# Substitutions in a nanobody directed at an insect FKBP domain

The surface covered by this binder was a hollow lined with aromatic and aliphatic side chains, formed by β-strands and a helix and bordered by loops, one of them rich in proline. It belonged to the FKBP-type prolyl isomerase domain of the 46 kDa FK506-binding nuclear protein of Spodoptera frugiperda. The binder was a nanobody (VHH) of 118 residues.

Target sequence: GKVVMVYYEGRLKQNNKMFDNCVKGPGFKFRLGSKEVISGWDVGIAGMKVGGKRKIVCPPAMAYGAKGSPPVIPPNSTLVFEVDLKNVK

Starting nanobody: EVKLVESGGGLVQPGGSLRLSCAASGFTDDGYLMGWYRQTPGKQRDLVADIIFPRDIRYGDSVKGRFTISRDNTKNTVYLQMNSLKPEDTAVYYCAARRIVQGYFPYWGQGTQVTVSS

The predicted pose of the binder on its target:
Amino acid sequence: GKVVMVYYEGRLKQNNKMFDNCVKGPGFKFRLGSKEVISGWDVGIAGMKVGGKRKIVCPPAMAYGAKGSPPVIPPNSTLVFEVDLKNVK
Amino acid sequence: EVKLVESGGGLVQPGGSLRLSCAASGFTDDGYLMGWYRQTPGKQRDLVADIIFPRDIRYGDSVKGRFTISRDNTKNTVYLQMNSLKPEDTAVYYCAARRIVQGYFPYWGQGTQVTVSS
């Protein structure tokens, strides 16, 4: 239920192509554990401390599954994130 | 806070054209996927088009070849050029935005009516 702010990079595991990042400004803000993001993030970010960095590997079942997320996430994609926890509120 | 404001809707005859605009404010970077959805009464909102990067565009099947989405990141504005309009394109058109890591669109505009009729 906590509100967090993160920097991150996201890449497709299969080809290492970056599909998103947020590495400047106040960061990406969301409420952790509330299904505002893919489940791999709600699980993988839980328990991080401010200033912490974590590599999070999200299999399709914890990301976008067989449907993917067009236009950038193909079906059955494993996603790899580098996440830097900037703030917890 | 993210805000989306649509404009450009109206009444047009079959075969005509309209250009919709969606101006965004409150974005902290260029990492938001932006798109257009449309809704007729009694139905769910259907994808029309979405875009995040110049080459990462998706169109709904019924509009492919007739509609073109484009994005001007200097103005945080997305456009929908609608050509060869048909009565079946009549709907309320909504602008929406999300990050790729979000499984749903948390931000929606107020909607703009497009009516295609003789």
């Amino acid at each position: 239920g906590k509100v967090v702010m993160v920097y991150y990079e996201g890449r497709l595991k299969q080809n290492n192509k970056m599909f998103d990042n947020c590495v400047k400004g106040p960061g990406f803000k969301f409420r952790l554990g509330s299904k505002e993001v893919i489940s791999g993030w709600d699980v993988g970010i839980a328990g991080m401390k401010v200033g912490g960095k974590r590599k999070i590997v999200c299999p399709p079942a914890m990301a976008y599954g067989a449907k993917g997320s067009p236009p950038v996430i193909p079906p059955n994609s494993t996603l790899v994130f580098e996440v830097d926890l900037k703030n917890v509120k | 806070e993210v805000k989306l404001v649509e404009s450009g809707g109206g009444l047009v005859q079959p075969g005509g054209s309209l250009r919709l605009s969606c101006a965004a404010s409150g974005f902290t970077d260029d990492g938001y996927l932006m798109g257009w959805y449309r809704q007729t009464p009694g139905k769910q909102r259907d994808l029309v088009a979405d875009i995040i990067f110049p080459r990462d565009i998706r169109y709904g099947d019924s509009v492919k070849g007739r509609f073109t989405i484009s994005r001007d990141n200097t103005k945080n504005t997305v456009y929908l050029q609608m050509n060869s309009l048909k009565p079946e394109d009549t709907a309320v058109y909504y602008c929406a935005a999300r990050r790729i890591v979000q499984g749903y669109f948390p931000y929606w505009g107020q909607g703009t009516q497009v009516t295609v009729s003789s």

Residues are numbered sequentially along each chain, not by an antibody scheme. The structures and binding effects, however plausible, were computed and not measured. Each mutant was compared with its parent, the best design up to that point.

## Arg99Val + Val101Gln

Introducing Arg99Val + Val101Gln into CDR3 gave far looser predicted binding. In the parent, Arg99 formed a salt bridge with target Asp20, hydrogen-bonded to target Tyr8 and the Asn21 backbone, and lay against target Phe28. Val101 sat among the target's Phe28, Trp41 and Phe81. The mutant could not be placed reliably, and either the lost charge or a polar amide among aromatic rings could have been responsible.

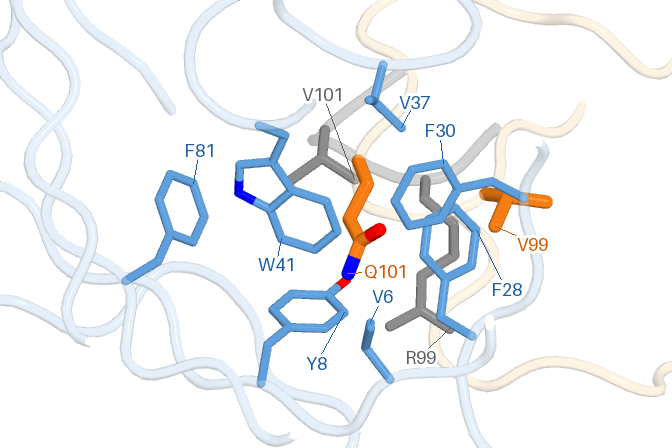
Arg99Val + Val101Gln laid onto the parent's pose, with old side chains gray, new ones orange and target residues, including Tyr8, Phe28 and Trp41, blue. Dashes in these pictures mark polar contacts in a single prediction; some don't hold up in repeat predictions, and the text doesn't count them.

## Ile57Thr + Arg99Tyr

Ile57Thr + Arg99Tyr was predicted to leave the nanobody binding less tightly. Ile57, in CDR2, had only grazed target Pro71. No dependable binding geometry emerged. Tyrosine cannot reproduce arginine's salt bridge, a likely cause, although the two substitutions were not separated.

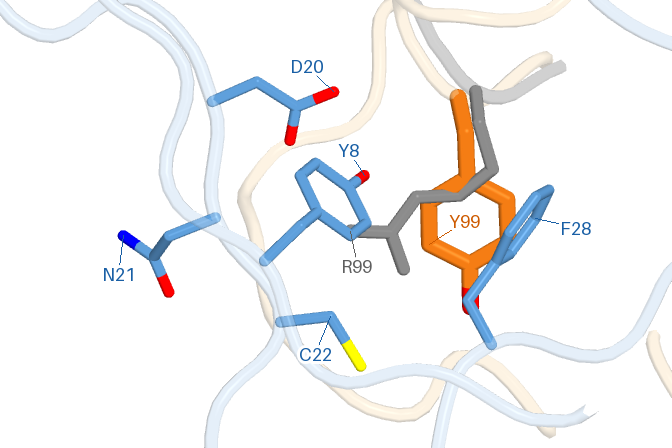
Arg99Tyr with target Tyr8, Asp20, Asn21 and Phe28.

## Arg99Ile

With Arg99Ile, the modelled association deteriorated greatly, and the binder's position became uncertain. This single substitution showed that the arginine mattered in itself. Isoleucine is hydrophobic, but it lacks the reach, charge and hydrogen-bond donors that presumably suited target Asp20 and Tyr8.

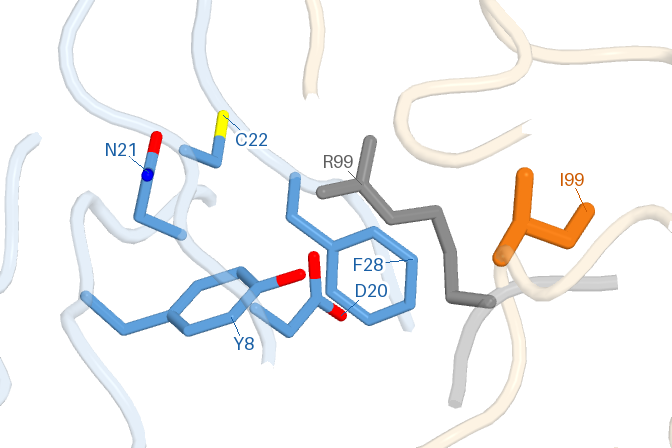
Arg99Ile beside target Tyr8, Asp20 and Phe28.

## Ile52Leu + Arg99Glu

Ile52Leu + Arg99Glu came out far looser than the parent in prediction. Ile52, in CDR2, had scarcely reached target Val72. The mutant had no trustworthy placement, but glutamate at position 99 would bring a negative charge toward target Asp20, plausibly turning attraction into repulsion.

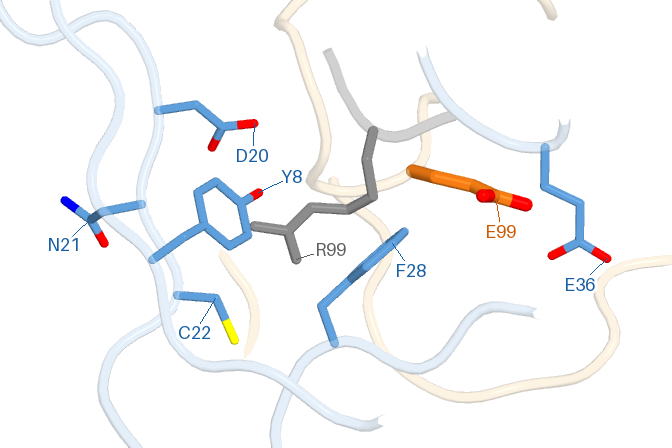
Arg99Glu with target Tyr8, Asp20, Phe28 and Glu36.

## Gln102Trp

When Gln102Trp was introduced into CDR3, much looser binding was predicted. Gln102 had rested against target Phe28 while its backbone hydrogen-bonded to target Tyr64. The indole may have been too bulky for this part of the loop, though no reliable complex was obtained to show it.

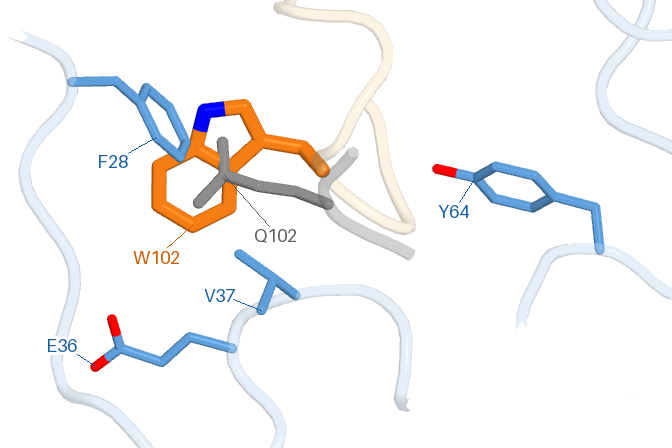
Gln102Trp with target Phe28, Glu36, Val37 and Tyr64.

## Ile52Tyr

Ile52Tyr was predicted to leave the nanobody binding far more tightly, and this mutant became the parent. Where isoleucine had merely brushed target Val72, tyrosine lay against both Val72 and Phe19 of the target and hydrogen-bonded to the Phe19 backbone. The longer side chain apparently bridged a gap, offering a ring to the hydrophobic surface and a hydroxyl to the strand.

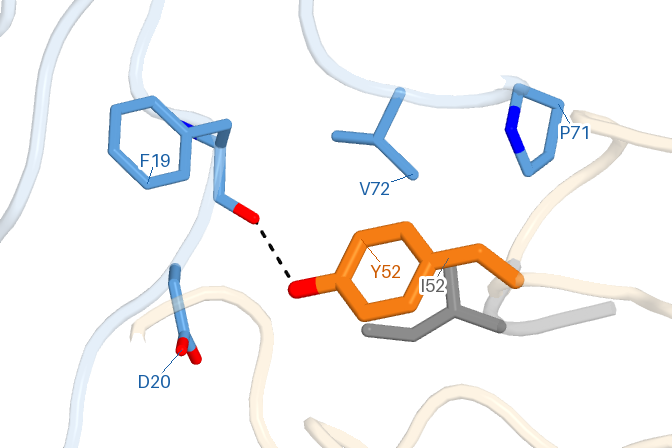
Ile52Tyr with target Phe19, Asp20, Pro71 and Val72.

## Val101Phe

With Val101Phe, the computed association deteriorated sharply. Valine had fitted among the target's Phe28, Trp41 and Phe81, with a main-chain hydrogen bond to target Ile38. The mutant could not be positioned with confidence. A pocket lined with rings need not have room for another, and this one probably did not.

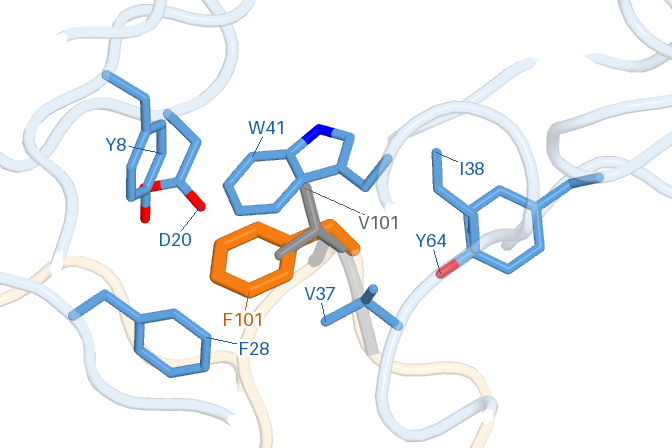
Val101Phe among target Phe28, Ile38, Trp41 and Tyr64.

## Asp50Phe + Tyr52Phe

The CDR2 pair Asp50Phe + Tyr52Phe was predicted to bind more loosely than the parent. Phe50 met target Pro71, which aspartate had hardly touched. Phe52 lay against target Pro71 and Val72 but lost the hydrogen bond to target Phe19. Binder Phe53 gained contact with target Met18, Phe19 and Asp20, while binder Leu33, Asp56 and Arg58 lost contacts with the proline-rich loop. The new hydrophobic contacts apparently did not repay these losses.

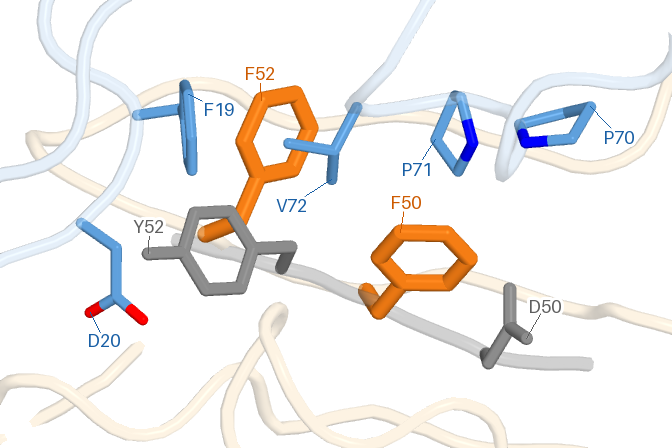
Asp50Phe + Tyr52Phe with target Phe19, Pro70, Pro71 and Val72.

## Asp56Gln + Gly103Pro

Introducing Asp56Gln + Gly103Pro gave tighter predicted binding, and both were carried forward. In CDR2, Gln56 kept aspartate's contact with target Pro71 and also reached Val72. In CDR3, Pro103 lay against target Val37 and Tyr64, replacing glycine's backbone hydrogen bond to Tyr64, and binder Tyr104 lost contact with target Glu36. Proline may also have stiffened the loop, but neither substitution could be credited alone.

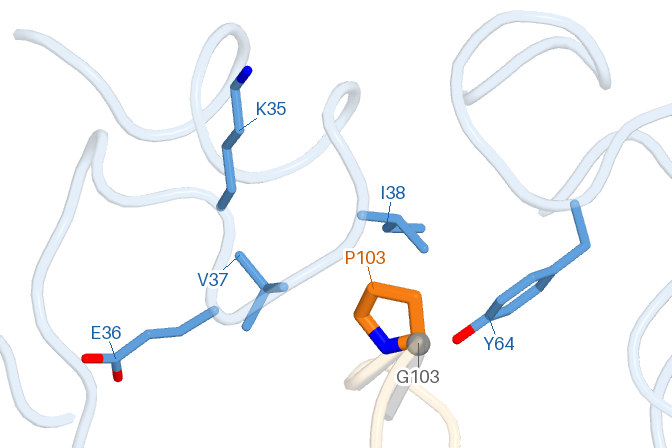
Gly103Pro with target Glu36, Val37 and Tyr64.

## Gln56Ala + Arg99Asn

Gln56Ala + Arg99Asn left the nanobody binding far less tightly in prediction, with no well-defined complex. Alanine was probably too short to keep glutamine's contacts with target Pro71 and Val72. Asparagine, though polar, is neutral and could not replace the salt bridge to target Asp20.

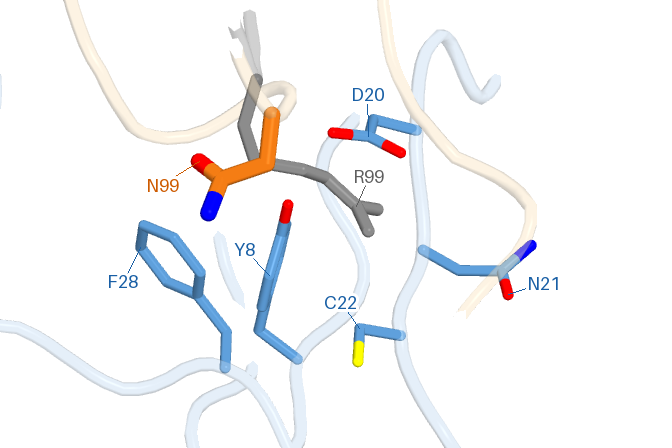
Arg99Asn laid onto the parent's pose, with target Tyr8, Asp20 and Phe28.

## Asp29Ser + Ile100Trp

With Asp29Ser + Ile100Trp, the modelled association worsened greatly. In CDR1, Asp29 had only skirted target Asn21 and Cys22, and serine made no lasting contact. In CDR3, Ile100 had nestled against target Phe19, Val72 and Ile73; tryptophan lost Ile73 but added target Asp20, Ser69 and Pro71. Meanwhile binder Thr28 parted from target Pro26, binder Leu33 parted from Pro71, and binder Tyr52 lost a hydrogen bond it had made to Asp20 in the parent. The large ring may have gained its contacts by displacing other parts of the binder.

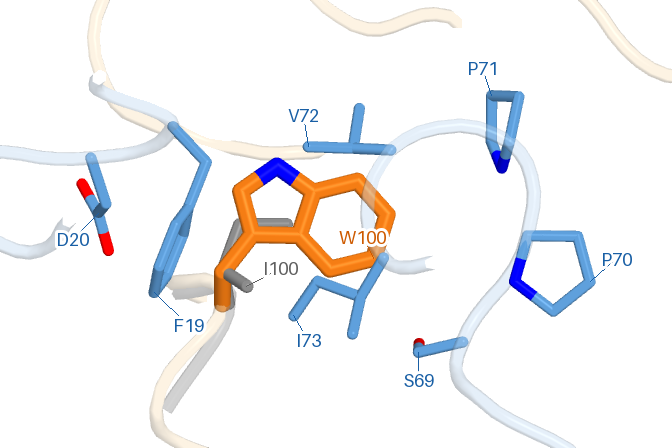
Ile100Trp with target Phe19, Asp20, Pro71, Val72 and Ile73.

## Leu33Gln

Leu33Gln, in CDR1, was computed to bind more loosely than the parent. Leucine had leaned on target Pro71, whereas glutamine made only glancing contact with Pro70 and Pro71. Proline rings offer a nonpolar surface, which probably suited leucine better than an amide.

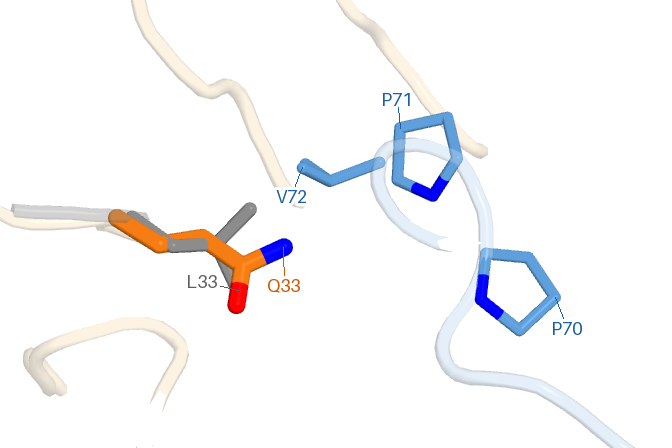
Leu33Gln beside target Pro70, Pro71 and Val72.

## Ile57Met + Pro103Phe

When Ile57Met + Pro103Phe was introduced, predicted binding became much looser. Methionine, like isoleucine, only grazed target Pro71. Phe103 retained contact with target Val37 and Tyr64, reached target Ile38 and made a main-chain hydrogen bond to target Glu36. These contacts did not explain the decline; loss of proline's backbone restraint was one possibility.

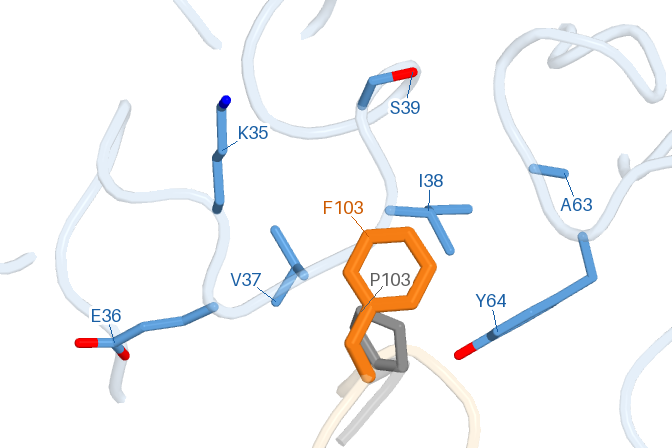
Pro103Phe with target Glu36, Val37, Ile38 and Tyr64.

## Asp50Trp + Arg98Asn

Asp50Trp + Arg98Asn was predicted to leave the nanobody binding much less tightly. Trp50, like aspartate, scarcely touched the target. In CDR3, Arg98 had hydrogen-bonded to target Ser69, but asparagine found no steady partner. Binder Ile100 gained contact with target Asp20, while binder Leu33 and Arg58 lost theirs with the target prolines. The added bulk, the missing hydrogen bond or both could have unsettled this edge.

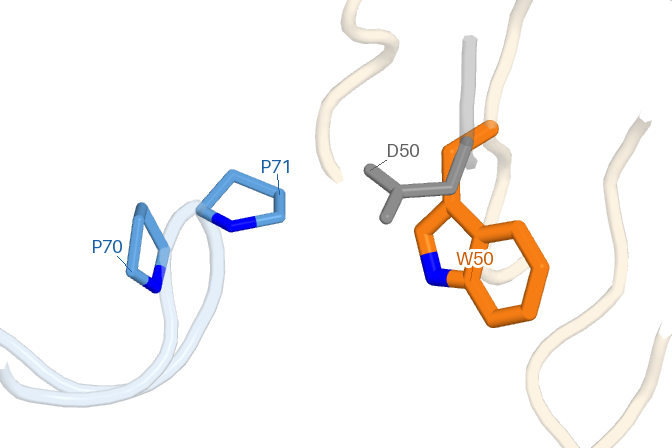
Asp50Trp beside target Pro70 and Pro71.

## Phe53Asn + Tyr104Arg

With Phe53Asn + Tyr104Arg, the predicted association improved, and the mutant became the parent. Position 53, in CDR2, made no persistent target contact before or after. Tyr104 had made none in the parent, but Arg104 hydrogen-bonded to the backbone of target Lys35, and binder Ile100 gained contact with target Asp20. Arginine's reach from CDR3 offered a reasonable explanation, although a contribution from Asn53 could not be excluded.

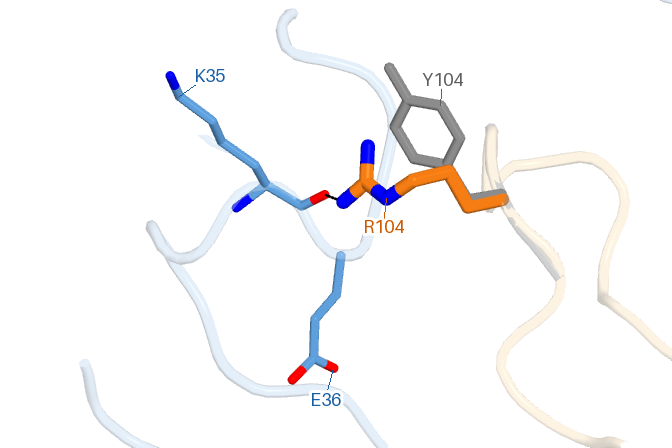
Tyr104Arg with target Lys35 and Glu36.

## Tyr52Phe + Arg58Phe

Tyr52Phe + Arg58Phe came out looser than the parent in prediction. In CDR2, Phe58 covered target Pro70 and Pro71, as arginine had. Phe52 still met target Val72 but lost the hydrogen bonds to target Asp20 and the Phe19 backbone. Binder Thr28 and Gln56 also lost contact with target Pro26 and Val72, respectively. Both mutants containing Phe52 thus pointed to a role for the hydroxyl, though neither isolated it.

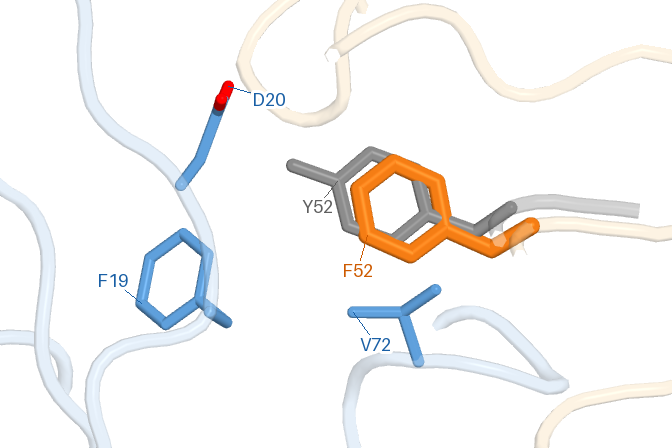
Tyr52Phe with target Phe19, Asp20 and Val72.

## The resulting design and what the target favored

The best design carried Ile52Tyr + Phe53Asn + Asp56Gln + Gly103Pro + Tyr104Arg and was predicted to bind far more tightly than the starting nanobody, with a confidently modelled interface.

Final sequence: EVKLVESGGGLVQPGGSLRLSCAASGFTDDGYLMGWYRQTPGKQRDLVADIYNPRQIRYGDSVKGRFTISRDNTKNTVYLQMNSLKPEDTAVYYCAARRIVQPRFPYWGQGTQVTVSS

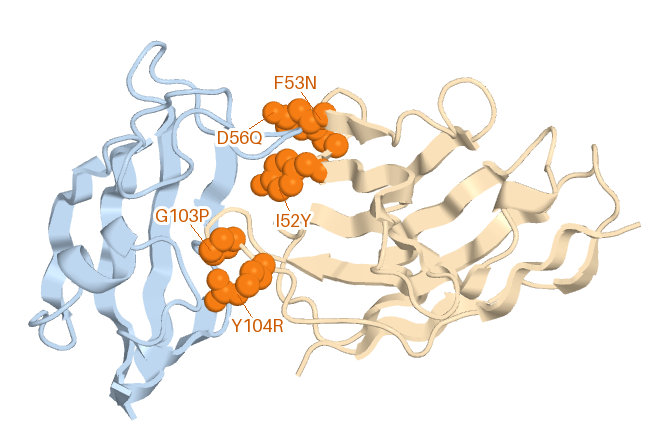
The whole final complex, with the target pale blue, the binder pale orange and side chains that differ from the start as orange spheres.

The predictions favored a closely fitted CDR3 at the centre of the interface. Binder Arg99 supplied a long, positive side chain for target Asp20 and Tyr8, Ile100 and Val101 supplied compact aliphatic groups for the hydrophobic hollow, and Gln102 lay against target Phe28. Pro103 and Arg104 extended the contact along the target loop containing Lys35 and Val37, although each arrived with a second substitution.

Around this centre, the predictions favored tyrosine at binder position 52, combining a ring with a hydrogen-bonding tip, and nonpolar leucine at position 33. Binder Gln56, Arg58 and Arg98 completed the contact with the proline-rich loop, but their separate contributions were not established.

The predictions argued against replacing Arg99, making position 33 polar or removing the hydroxyl at position 52. They also disfavored large aromatic side chains at positions 101 and 102 and, on the evidence of paired substitutions, at 50, 100 and 103. A larger side chain seemed to help where it reached unused surface while leaving the central contacts intact.